User: The target is a HigA family addiction module antidote protein.

Target sequence: MSGSRTTTEDDGLLDNVHPGAILREDFLIGSDVPLEEVATGAGIARERLEALLACSAPVDANTDLRLARYFGISEGFFLGLQIDFDLEEERRAHGDELARIARRAA

Starting nanobody sequence: EVQLVESGGGVVQPGGSLRLSCAASGFTISKHYMYWYRQAAGIERELIATISPSGSTKYVDSVKGRFTISRDNSENTMYLQMNSLRAEDTGLYYCARFDYDIRRGYYWGQGTLVTVSS

In silico complex, binder last:
Amino acid sequence: MSGSRTTTEDDGLLDNVHPGAILREDFLIGSDVPLEEVATGAGIARERLEALLACSAPVDANTDLRLARYFGISEGFFLGLQIDFDLEEERRAHGDELARIARRAA
Amino acid sequence: EVQLVESGGGVVQPGGSLRLSCAASGFTISKHYMYWYRQAAGIERELIATISPSGSTKYVDSVKGRFTISRDNSENTMYLQMNSLRAEDTGLYYCARFDYDIRRGYYWGQGTLVTVSS
Repeated sequence: MSGSRTTTEDDGLLDNVHPGAILREDFLIGSDVPLEEVATGAGIARERLEALLACSAPVDANTDLRLARYFGISEGFFLGLQIDFDLEEERRAHGDELARIARRAA
Repeated sequence: EVQLVESGGGVVQPGGSLRLSCAASGFTISKHYMYWYRQAAGIERELIATISPSGSTKYVDSVKGRFTISRDNSENTMYLQMNSLRAEDTGLYYCARFDYDIRRGYYWGQGTLVTVSS
């Protein structure tokens, strides 16, 4: 049986879900909030926010806390998405190496 | 309260078709990324398809061209049309949405079983 991931013709596996995509789709589009309001309200530089929405920059702790306050969601939500993204990127890049690591005996 | 209920699973021969439903309550389905996952026995759940609020759809290669995700916003329901089913498509199928109040959590349905066998 093949693994849990497969490649596509154009870019390999199903696109990994970057936290910026969730911010754009669920919070800007889904909640009908324009970029400028988020930048101003959360105190995030417009250029920084644009990079996040383009999925070209990571979420850091500062950005996570600002978005959590602004949108009224749990601290760590976006940072958790970043962690999930980073782990999946590593699995795609180094999965065979990781699979060879044996569990430490108790 | 956010709830997701999958239905439409069953037993089908290879080459057959099934349409799965994911009925959502407690939120507006068109305002969120929605996901379809599947889990074969002894394997971790695998993400197979997504649909975004803007309507963008993405699929893993193993189902691309065979499965189609869609939604009916008036019924607050997401669908997965599965065509040309294969034995390796056998498993529990779940729909999911992120839980914004639990770090790295999801709302899941109960799952609906799809069995593809001769």

All structures and outcomes here are computed predictions, not measurements.

What happens with K31→F/R104→Y in the nanobody?

Reply: This variant is predicted to bind far worse than the start. K31 in CDR1 originally rests against target G30, while R104 in CDR3 touches target G80 and forms a salt bridge with D84. With both made aromatic, the binder cannot be placed reliably, and neither change can be blamed alone.

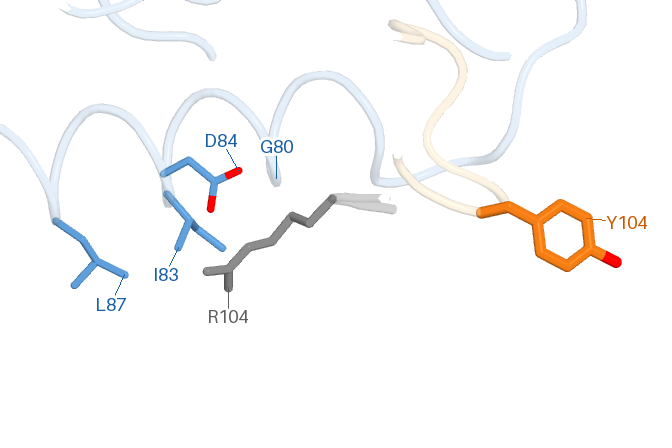
R104→Y overlaid on the starting pose near target G80, I83, D84 and L87, with the old side chain gray, the new one orange and target residues blue. Dashes in these pictures mark polar contacts in a single prediction; the description keeps to bonds found in a majority of the models.

User: What about S54→T in CDR2?

Reply: The modelled interaction gets much weaker. S54 hydrogen-bonds to target E25 through both its backbone and its side chain. Threonine keeps a hydroxyl, so its extra methyl may disturb that geometry, but the resulting structure is too uncertain to confirm this.

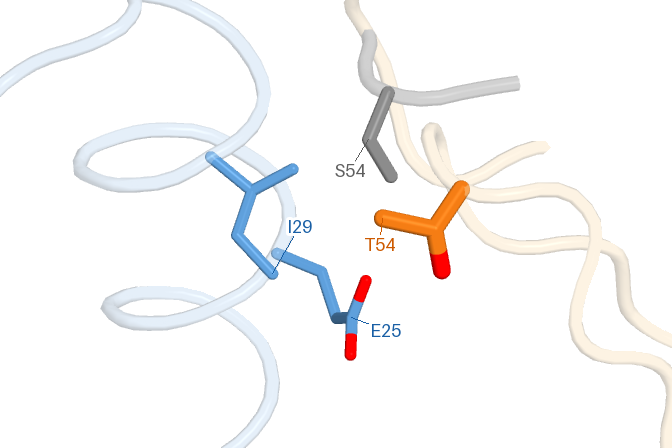
S54→T beside target E25 and I29.

User: And S54→N/Y100→I?

Reply: Predicted binding falls far below that of the start. Besides replacing the serine at target E25, this removes a CDR3 tyrosine that hydrogen-bonds to target D26 and lies against F27, I73 and F77. Either loss could matter, and no dependable arrangement emerges.

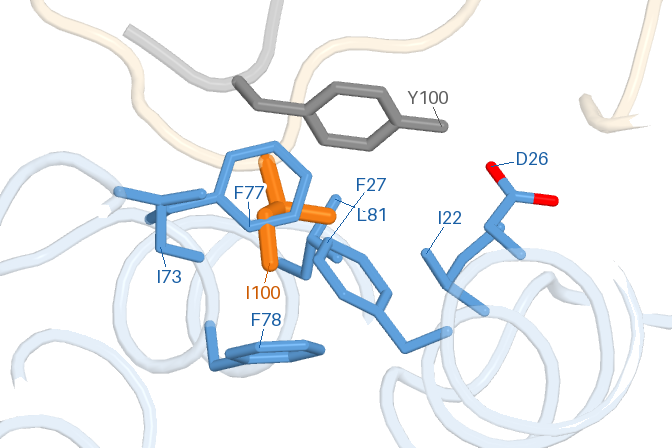
Y100→I overlaid on the starting pose among target D26, F27, I73 and F77.

User: How does K58→Y fare?

Reply: It is predicted to bind much worse, so the start remains the best design so far. K58 in CDR2 lies along target L14 and pairs with D15. Losing the charge or adding a rigid ring may be responsible, though the tyrosine's own contacts cannot be established.

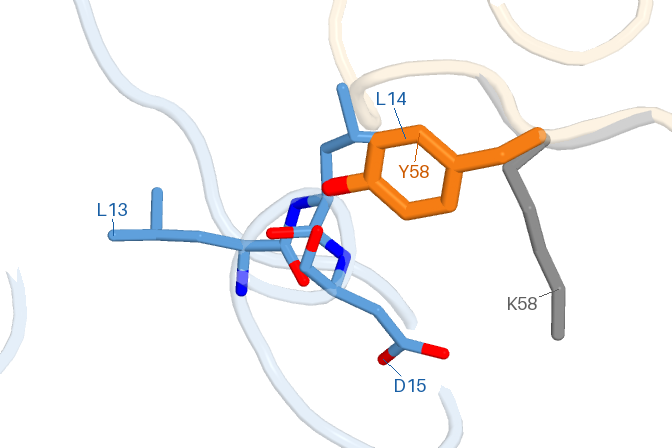
K58→Y overlaid on the starting pose near target L13, L14 and D15.

User: What does P53→V/F98→L do?

Reply: The modelled interaction gets much stronger, and both changes are carried forward. In CDR2, P53 only touches target E25, whereas V53 also reaches I29 and makes a backbone hydrogen bond to E25, plausibly using the amide hydrogen that proline lacks. In CDR3, L98 keeps phenylalanine's hydrophobic contacts with target I22, F77 and L81. The binder also shifts, bringing its T50 against target L14 and its D61 against target L13. The gain belongs to the pair, since neither change is made alone.

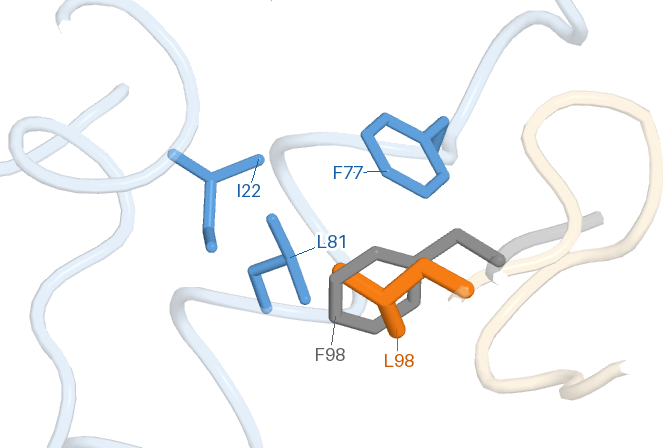
F98→L beside target I22, F77 and L81.

User: On that background, what about T50→M?

Reply: Predicted binding is about the same, so T50 stays. Methionine at this CDR2 position keeps the contact with target L14 and extends to V17, but the extra reach brings no evident benefit.

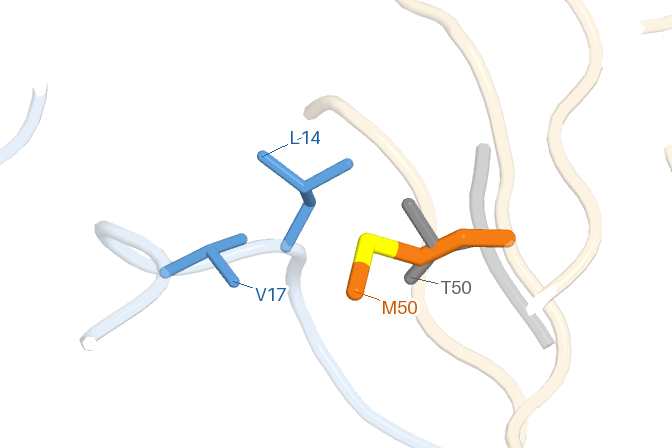
T50→M near target L14 and V17.

User: And Y59→D/R103→H?

Reply: This variant is predicted to bind worse than the best design so far. Y59 in CDR2 touches target D11 and makes backbone hydrogen bonds with G12 and L14, while aspartate only grazes L14. In CDR3, histidine retains little of arginine's contact with target G76. The binder moves, and its T50 and K58 lose their hold on target L14, suggesting that the pair loosens this edge of the interface.

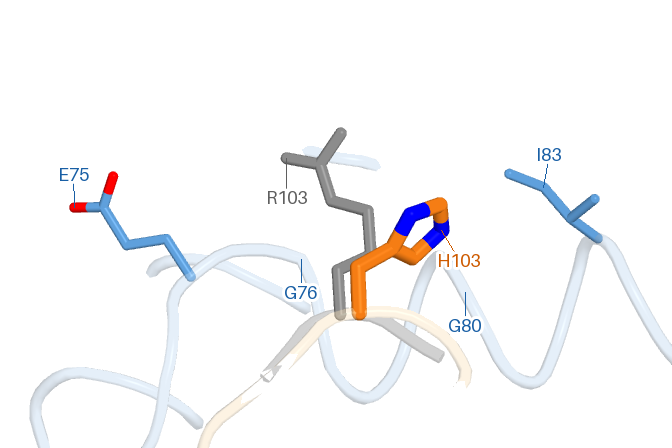
R103→H near target E75, G76, G80 and I83.

User: What happens with Y100→V?

Reply: The modelled interaction gets weaker. Valine still touches target I73 and F77 and keeps a backbone hydrogen bond with S74, even adding another bond there. However, it loses tyrosine's hydrogen bond to target D26 and its contact with F27, so this site seems to favor a long aromatic side chain with a polar tip.

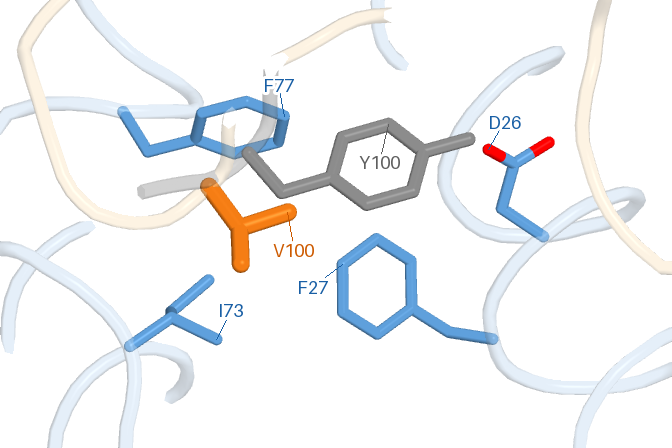
Y100→V among target D26, F27, I73 and F77.

User: How about S54→D?

Reply: It is predicted to bind worse. Serine's hydrogen bonds to target E25 give way to a negative charge beside that glutamate, which probably repels it. Binder D61 also loses contact with target L13.

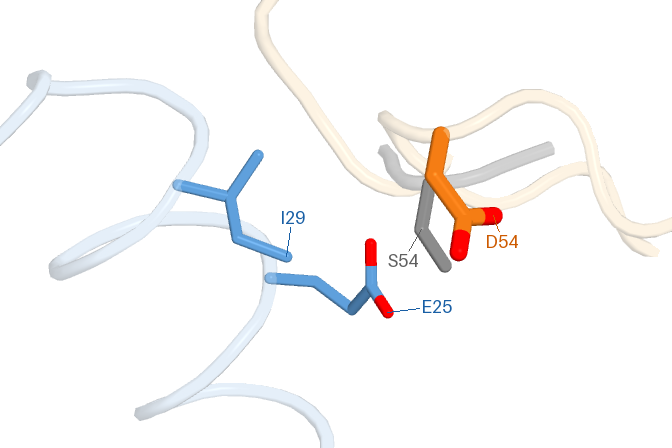
S54→D beside target E25 and I29.

User: What does R104→A do?

Reply: Predicted binding hardly changes, and R104 is kept. Alanine still touches target G80 but gives up the salt bridge to D84. That bridge therefore appears dispensable here, perhaps because water competes well for both charges.

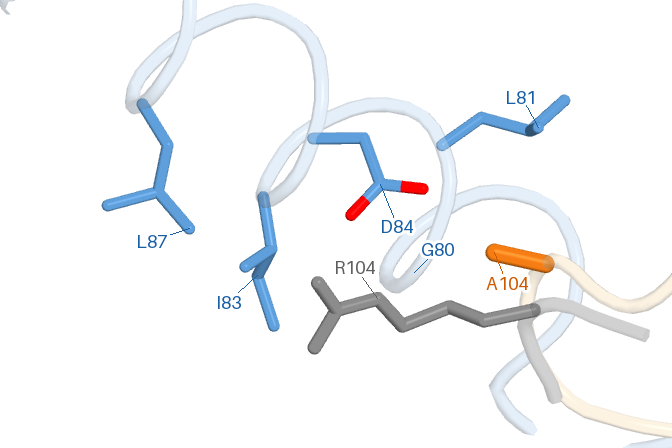
R104→A near target G80, L81, I83 and D84.

User: And K31→R/I102→W?

Reply: The modelled interaction is about as strong as before, so neither is adopted. Arginine keeps lysine's contact with target G30 and adds a hydrogen bond to its backbone. In CDR3, tryptophan only skims target S74 and F77, as isoleucine does, so its bulk finds little to engage.

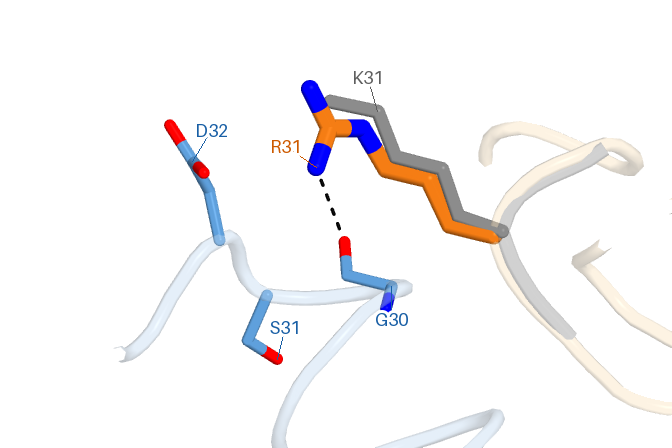
K31→R near target G30, S31 and D32.

User: What about Y59→F/R104→I?

Reply: This is predicted to bind about as well as the best design so far, which stays in place. Phenylalanine loses the contact with target D11 but preserves the backbone bonds to G12 and L14, suggesting that these matter more than the tyrosine hydroxyl. Isoleucine, like alanine, touches target G80 without bridging to D84.

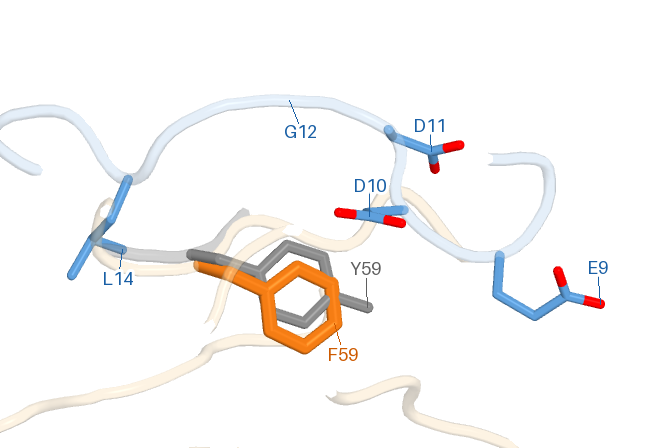
Y59→F beside target D10, D11, G12 and L14.

User: How does Y33→A/Y100→R turn out?

Reply: Predicted binding drops sharply. Y33 in CDR1 lies against target I22 and E25 and has a backbone hydrogen bond to D26. Alanine removes its ring, while arginine brings a charge to the largely hydrophobic site of binder Y100. Both could hurt, but the complex is too uncertain to show new contacts.

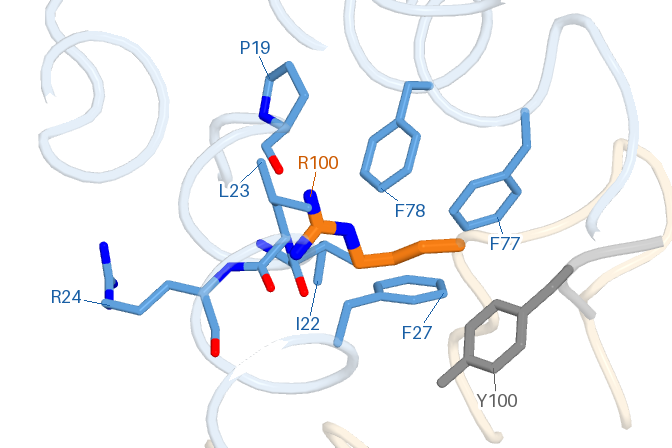
Y100→R overlaid on the earlier pose near target I22, F27 and F77.

User: And V53→H/S54→L?

Reply: The modelled interaction gets far weaker. Histidine retains valine's backbone bond to target E25 and its contacts with E25 and I29, but leucine loses serine's hydrogen bonds and scarcely reaches E25. Binder S52 also stops nestling against that glutamate, and binder Y59 loses its bond to target G12, although K58 regains its salt bridge to target D15. Disruption around E25 is a likely cause, though the two changes are not separated.

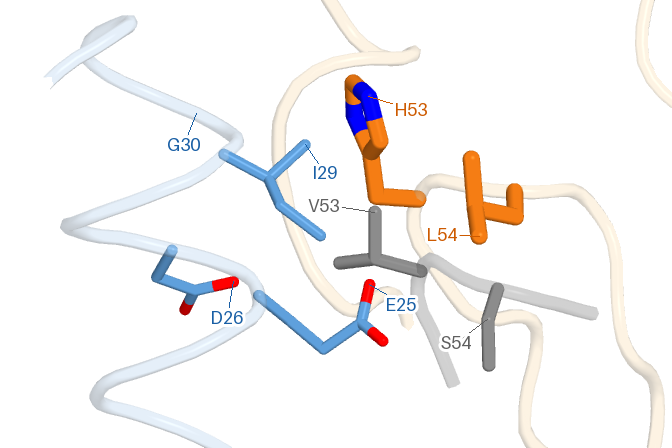
V53→H/S54→L near target E25, D26, I29 and G30.

User: What happens with I51→Y/Y100→L?

Reply: The variant is predicted to bind much worse, with no trustworthy placement on the target. I51 in CDR2 has no consistent target contact, so a tyrosine there might act by disturbing the nanobody's own core. Leucine at 100 cannot supply the side-chain hydrogen bond to target D26. How much each contributes is unknown.

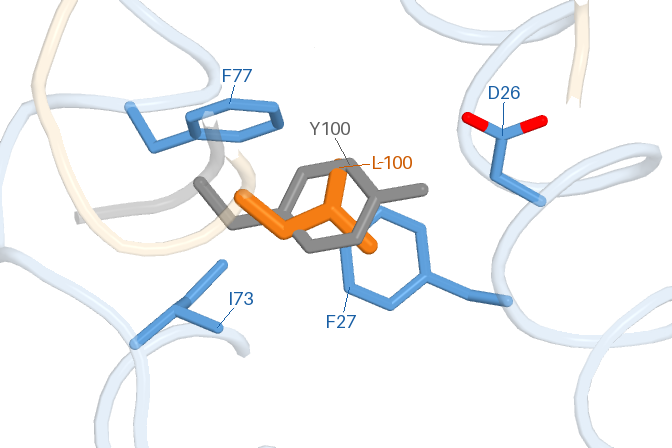
Y100→L among target D26, F27, I73 and F77.

User: What about D101→E in CDR3?

Reply: There is no appreciable difference in predicted binding, and D101 stays. Aspartate just brushes target S74. The longer glutamate also approaches G72 and I73 on the target, but these contacts are all marginal.

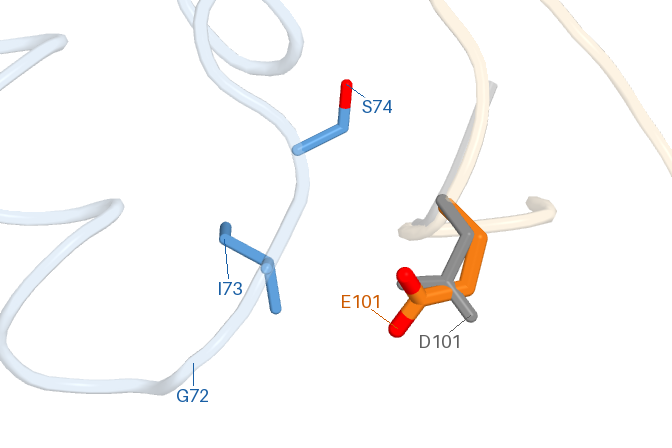
D101→E near target G72, I73 and S74.

User: And R103→P?

Reply: It is predicted to bind better and becomes part of the best design so far. Arginine touches target G76, while proline fits against S74, G76 and F77. Binder Y100 gains a backbone hydrogen bond to target S74, although binder K64 and R104 lose some contact with target L13 and D84, respectively. The compact ring may suit this surface and steady CDR3.

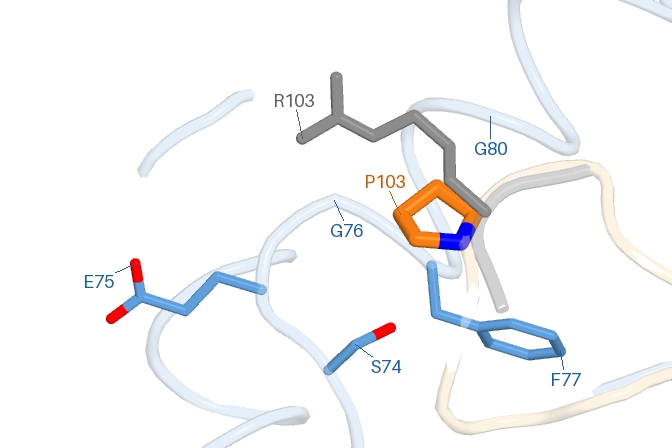
R103→P beside target S74, G76 and F77.

User: What does Y59→R do from there?

Reply: The modelled interaction stays about level, so Y59 is retained. Tyrosine here has a backbone bond to target L14. Arginine keeps it and adds one to G12, plus a salt bridge to target D10, while binder K31 loses touch with target G30. The added contacts bring no clear net gain.

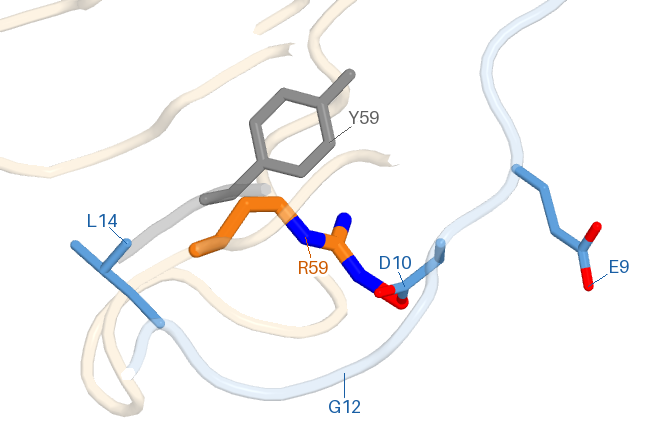
Y59→R near target E9, D10, G12 and L14.

User: Which design is best overall, and what does this target want from a binder?

Reply: The best carries P53→V/F98→L/R103→P and is predicted to bind far better than the start, with a confidently modelled interface.

Its sequence is: EVQLVESGGGVVQPGGSLRLSCAASGFTISKHYMYWYRQAAGIERELIATISVSGSTKYVDSVKGRFTISRDNSENTMYLQMNSLRAEDTGLYYCARLDYDIPRGYYWGQGTLVTVSS

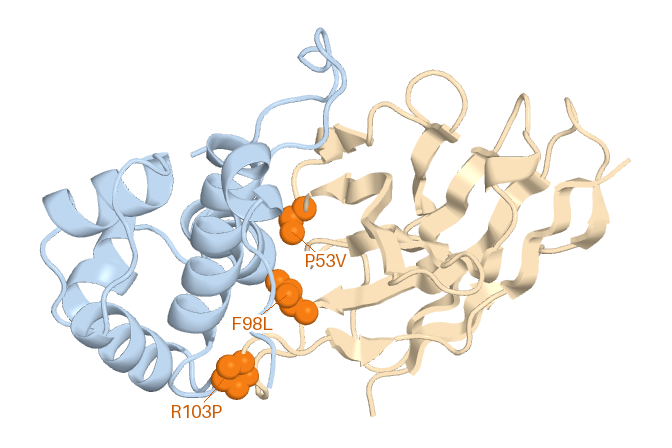
The whole final complex, with the target pale blue, the binder pale orange and side chains that differ from the start as orange spheres.

The predictions favor a binder that surrounds target E25 with hydrogen-bond donors: small serines at 52 and 54, and an available backbone amide at 53, where valine also reaches target I29. They favor covering target I22, F27, I73, F77 and L81 with binder Y33, L98 and Y100, the last also bonding to target D26. V53 and L98 are supported only as a pair. Proline suits 103, against target S74, G76 and F77, while binder L47, T50, K58, V60 and the backbone of 59 hold target L14.

The predictions argue against branching or negative charge at binder position 54, tyrosine at 58, and a short aliphatic side chain at 100. Position 104 tolerates alanine or isoleucine, and extra peripheral contacts from 31, 50, 59 or 101 add little to expected binding.